# Fitting a minibinder to a helical surface of a nitroreductase

How can a small protein cover exposed leucines and alanines while also satisfying the charged and polar groups among them? That is the problem posed by this largely helical site on a nitroreductase family protein from Aeriscardovia sp.

Target sequence: MEDFEAQKEFLSLLRGRRSVYHLGKAEISDGDLESYLRNIFSSVPSAFNARAQRVLLLLGNQNLLFWKSLVPDILRGRREVNPEDEAMLEKRKGLCQSFCEGNGTILFFTDSSVADTLREDSVEYSSSIDRFMAQGDAMVEFAMWLGLSKIGLGASLQHFLGLQEAVKTAYDLDPSWKLDAQMPFGSIEKAPAPKDTSQAPEHFKVVK

Starting binder, 76 residues: GGRGLAARFLAAEDREVTLARISSYVYDFMKQNKDDPEKQELARQMFRGLRELWANIDSPDFEENVRAFAERIIDQ

All structures and outcomes here come from computation, and no affinity has been measured.

Binder helix 2 runs past target K68, D73 and R76, while helix 3 crosses target N61 to L65 and T169 to D172. Throughout, residues numbered below 60 are the binder's, and those above 60 are the target's. Each candidate is made from and compared with the parent, the best design so far.

## Helix 3 and the flank of helix 2

What does F to M at position 47, in helix 3, do?

Result: Predicted affinity decreases sharply. F47 rests on target L70, T169 and A170, whereas methionine reaches only A170. A flexible chain seems a poor substitute for a broad ring here.

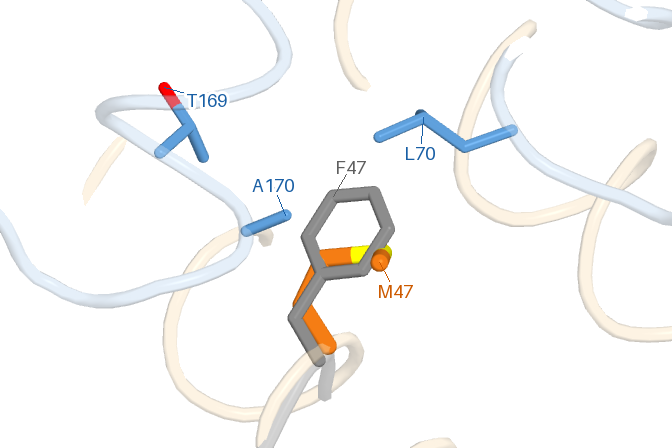
F to M at position 47 beside target L70, T169 and A170, with the old side chain gray, the new one orange and target residues blue. The close-ups each come from a single predicted structure, whose polar contacts are dashed; the description keeps to bonds found in a majority of the models.

How does K to L at position 31, in helix 2, fare?

Result: Predicted affinity decreases. Lysine only grazes target G77, and leucine finds no lasting contact. Binder S23 and S24 each lose a hydrogen bond to target D73, so the cost may be indirect.

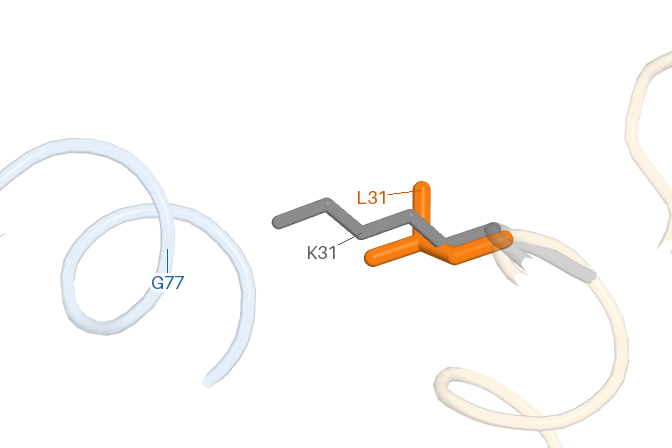
K to L at position 31, near target G77.

What follows from R to Y at position 44, in helix 3?

Result: There is a large decrease in predicted affinity. Arginine lies against target T169 and D172; with tyrosine, the binder cannot be reliably placed. This acidic edge may prefer a flexible, positive side chain.

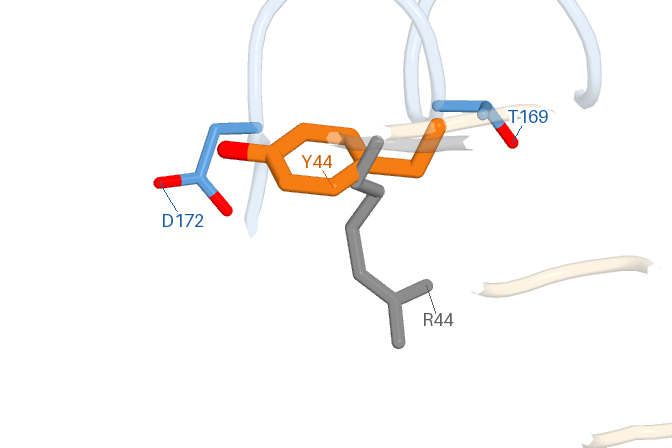
R to Y at position 44, with target T169 and D172.

What about R to Y at position 51, in the same helix?

Result: Predicted affinity decreases steeply, and the binding arrangement becomes uncertain. R51 hydrogen-bonds to target Q62 through its backbone, bonds to the backbone of A170 and leans on Y171. A rigid ring probably cannot match that reach.

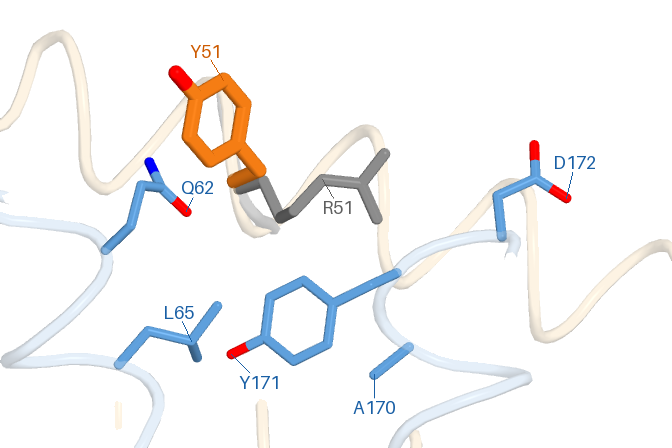
R to Y at position 51, overlaid on the parent's pose, with target Q62, A170 and Y171.

How does R to N at position 48, also in helix 3, compare?

Result: The mutation decreases predicted affinity. The salt bridge to target D172 disappears, and the shorter, neutral asparagine makes no persistent contact in its place.

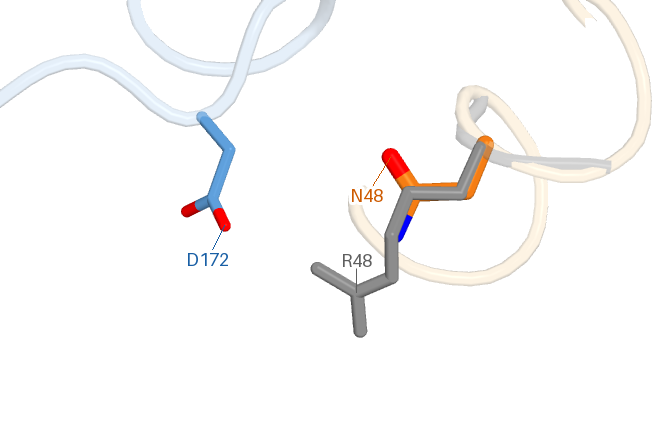
R to N at position 48, beside target D172.

## Across the two-helix face

What happens with A to D at position 20 and M to Y at position 30, in helix 2, plus W to Y at position 54, in helix 3?

Result: Predicted affinity increases, and this candidate becomes the parent. D20 hydrogen-bonds to target S69, which alanine only brushed. Y30 keeps methionine's packing on A166 and T169 and adds hydrogen bonds to the backbone of E165 and A166. Y54 gives up tryptophan's packing on N61 but still covers L64 and L65, and bonds to S69. The added polar contacts may help, though no single mutation can be credited.

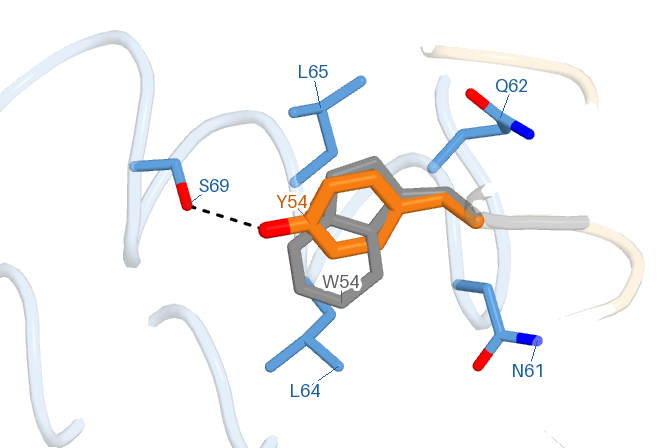
W to Y at position 54, with target N61, L64, L65 and S69.

What comes of combining E to G at position 16, Q to E at position 40 and F to K at position 47?

Result: A large decrease in predicted affinity follows, with no dependable placement. In the parent, E16 of helix 2 pairs with target K68, Q40 of helix 3 skims T169, and F47 covers T169 and A170. Glycine may loosen the helix, and lysine brings charge to a mostly nonpolar patch, but their effects cannot be separated.

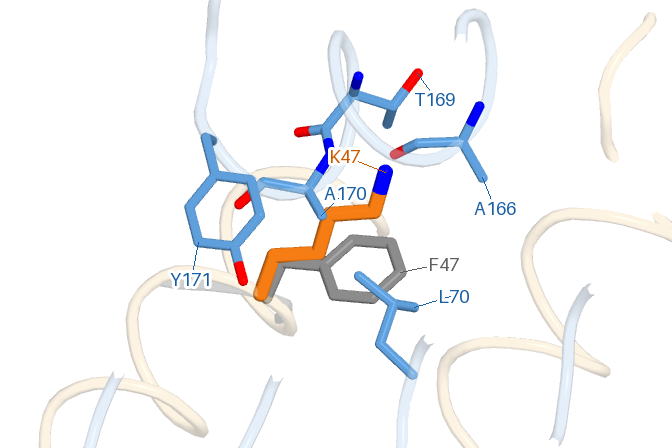
F to K at position 47, overlaid on the parent's pose, with target L70, T169 and A170.

How do Y to D at position 30, R to K at position 51 and Y to D at position 54 fare together?

Result: Predicted affinity decreases greatly. The binder docks differently: D30 pairs with target K68, K51 with D73, and D54 meets Q62 and L65. These contacts apparently fail to replace two packed rings and arginine's backbone bonds.

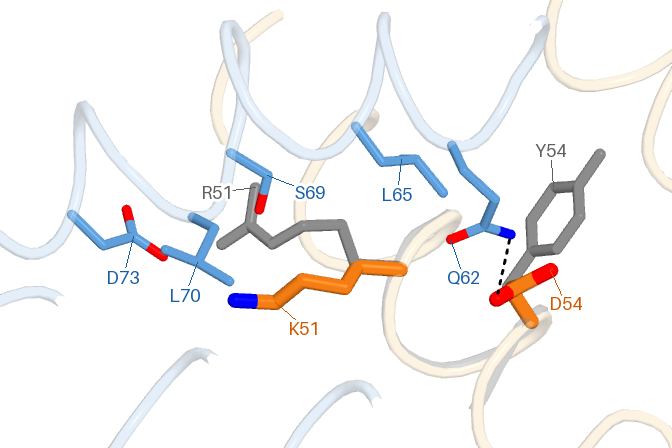
Y to D at position 54 and R to K at position 51, with the parent overlaid on the new pose near target Q62, L65 and D73.

What is the effect of Y to R at position 27, in helix 2?

Result: The decrease in predicted affinity is large. Tyrosine lies on target D73 and I74. Arginine leaves I74, touches L70, forms a salt bridge with D73 and bonds to S69. Meanwhile binder D20 and Y54 lose their bonds to S69, and S24 its bond to D73. The new charge pair seems to disturb more than it supplies.

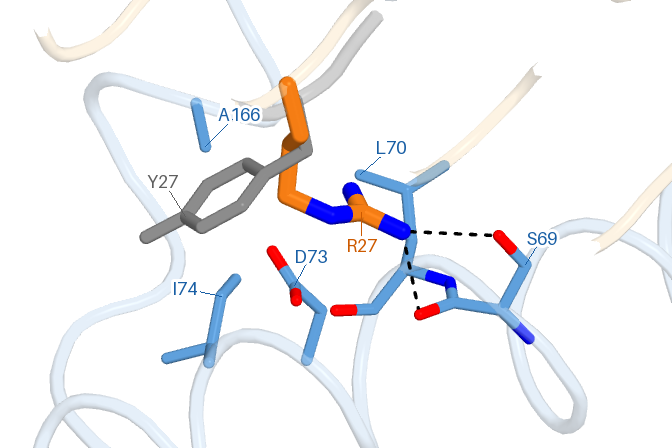
Y to R at position 27, with target S69, L70, D73 and I74.

What about S to T at position 23, R to D at position 44 and Y to S at position 54?

Result: Together they decrease predicted affinity severely. The binder shifts, with T23 of helix 2 on target N61, D44 paired with K68 and S54 bonded to Q62. Placing an acid near target D172 and uncovering L64 and L65 are both plausible causes.

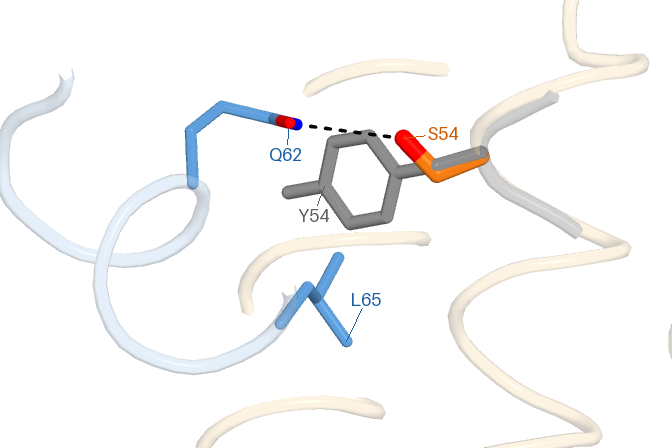
Y to S at position 54, with the parent overlaid on the new pose near target Q62 and L65.

## The middle of the interface

What does F to Y at position 47 do?

Result: Predicted affinity increases, making this the new parent. Tyrosine touches target L70 as well as T169 and A170, a contact phenylalanine had lost in the parent. Binder S23 regains its bond to D73, and R51 reaches L65. The hydroxyl shows no hydrogen bond to the target, so better seating may explain the gain.

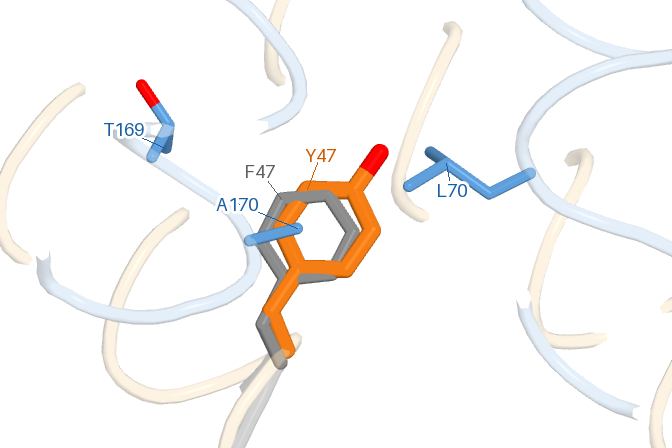
F to Y at position 47, against target L70, T169 and A170.

How does helix 2 respond to S to D at position 23, Y to F at position 27 and Y to L at position 30?

Result: Predicted affinity decreases drastically, and no convincing complex emerges. S23 had bonded to target D73, Y27 had covered D73 and I74, and Y30 had bonded to A166. Repulsion between D23 and D73 is one possibility, but the blame cannot be assigned.

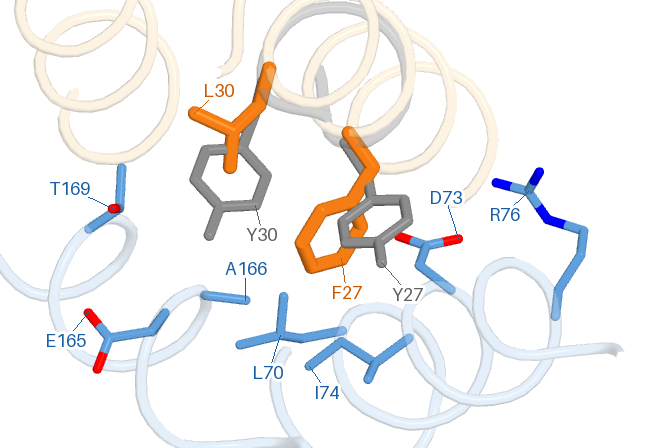
Y to F at position 27 and Y to L at position 30, overlaid on the parent's pose, with target D73, I74, A166 and T169.

What follows from Y to V at position 47?

Result: Predicted affinity decreases sharply, leaving the binder's position unresolved. Valine is probably too short to span target L70, T169 and A170, and it suits helices poorly.

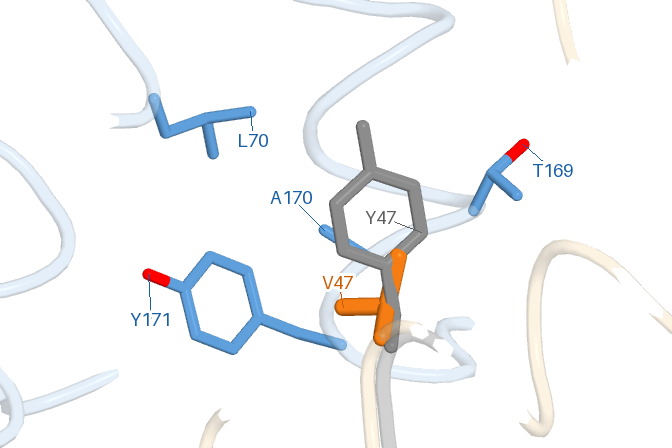
Y to V at position 47, overlaid on the parent's pose, with target L70, T169 and A170.

## Around target S69 and T169

How does D to Q at position 20 fare?

Result: It increases predicted affinity and is carried forward. Aspartate's hydrogen bond to target S69 gives way to glancing contact with K68 and S69. Binder Y54 now packs on S69, but E16 loses its salt bridge to K68. These contacts do not clearly explain the gain; glutamine's greater preference for helices may contribute.

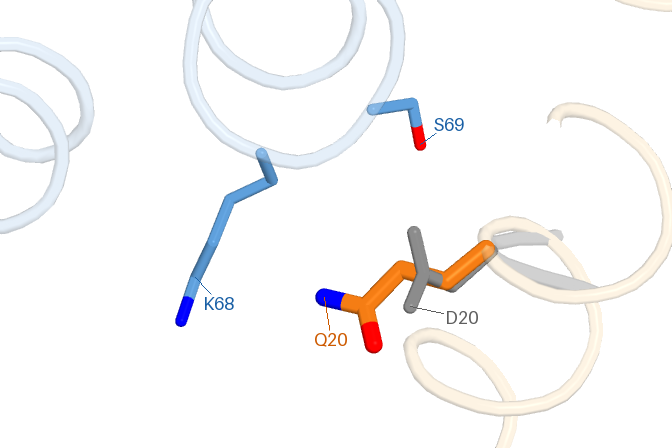
D to Q at position 20, near target K68 and S69.

What happens with S to K at position 23?

Result: Predicted affinity decreases heavily, with no trustworthy docking. Serine hydrogen-bonds to target D73. Lysine could complement that charge, but there is probably too little room for it.

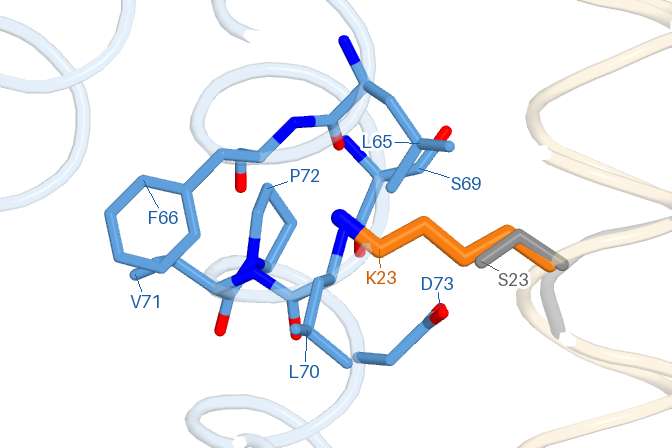
S to K at position 23, overlaid on the parent's pose, with target S69, L70 and D73.

What does Q to E at position 40 do alone?

Result: Predicted affinity is essentially unchanged, and the parent stays. Both side chains merely skim target T169. This suggests that the earlier combination containing this mutation suffered from its changes at position 16 or 47.

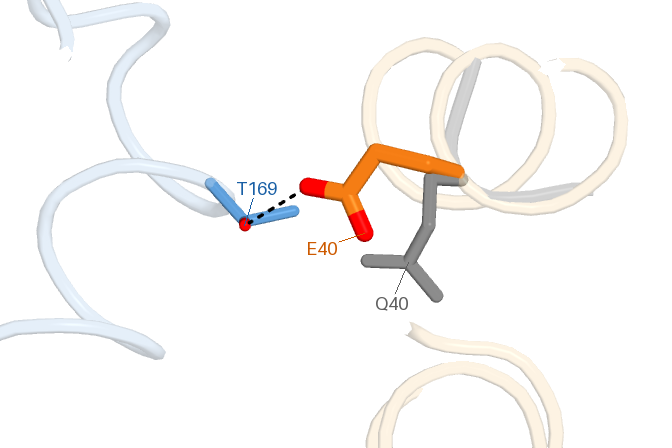
Q to E at position 40, beside target T169.

How does Y to F at position 30 compare?

Result: Predicted affinity holds about level, so the parent is kept. Phenylalanine loses the hydrogen bond to the backbone of target A166 but packs on E165, A166 and T169. The ring appears to matter more than its hydroxyl.

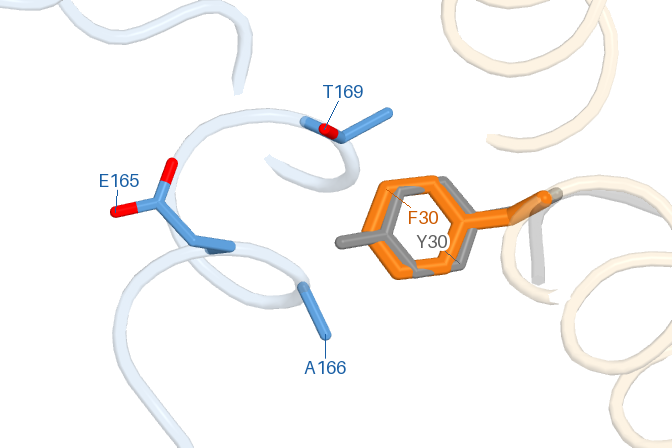
Y to F at position 30, with target E165, A166 and T169.

## The interface as a whole

The best design differs from the start by A to Q at position 20, M to Y at position 30, F to Y at position 47 and W to Y at position 54. Its predicted affinity is much higher, and its interface is modelled with confidence.

Final sequence: GGRGLAARFLAAEDREVTLQRISSYVYDFYKQNKDDPEKQELARQMYRGLRELYANIDSPDFEENVRAFAERIIDQ

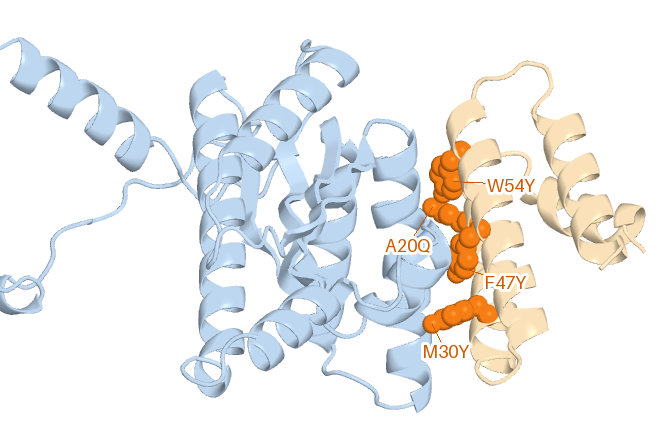
The final complex, with the target pale blue, the binder pale orange and side chains that differ from the start as orange spheres.

The predictions favor aromatic rings over the target's nonpolar patches: Y47 on L70, T169 and A170, Y27 on I74, and tyrosine or phenylalanine at position 30 on A166. Y54 covers L64 and L65, though it is never changed alone.

Around these rings, they favor binder R44 and R48 facing target D172, R51 reaching the backbone of A170, a small serine at position 23 beside D73, and lysine over leucine at position 31. Glutamine is preferred to aspartate at position 20, while position 40 accepts glutamine or glutamate.

They disfavor losing the ring at position 47, replacing R44 or R51 with tyrosine, and putting a long positive side chain at position 23 or 27, even with an acidic partner close by.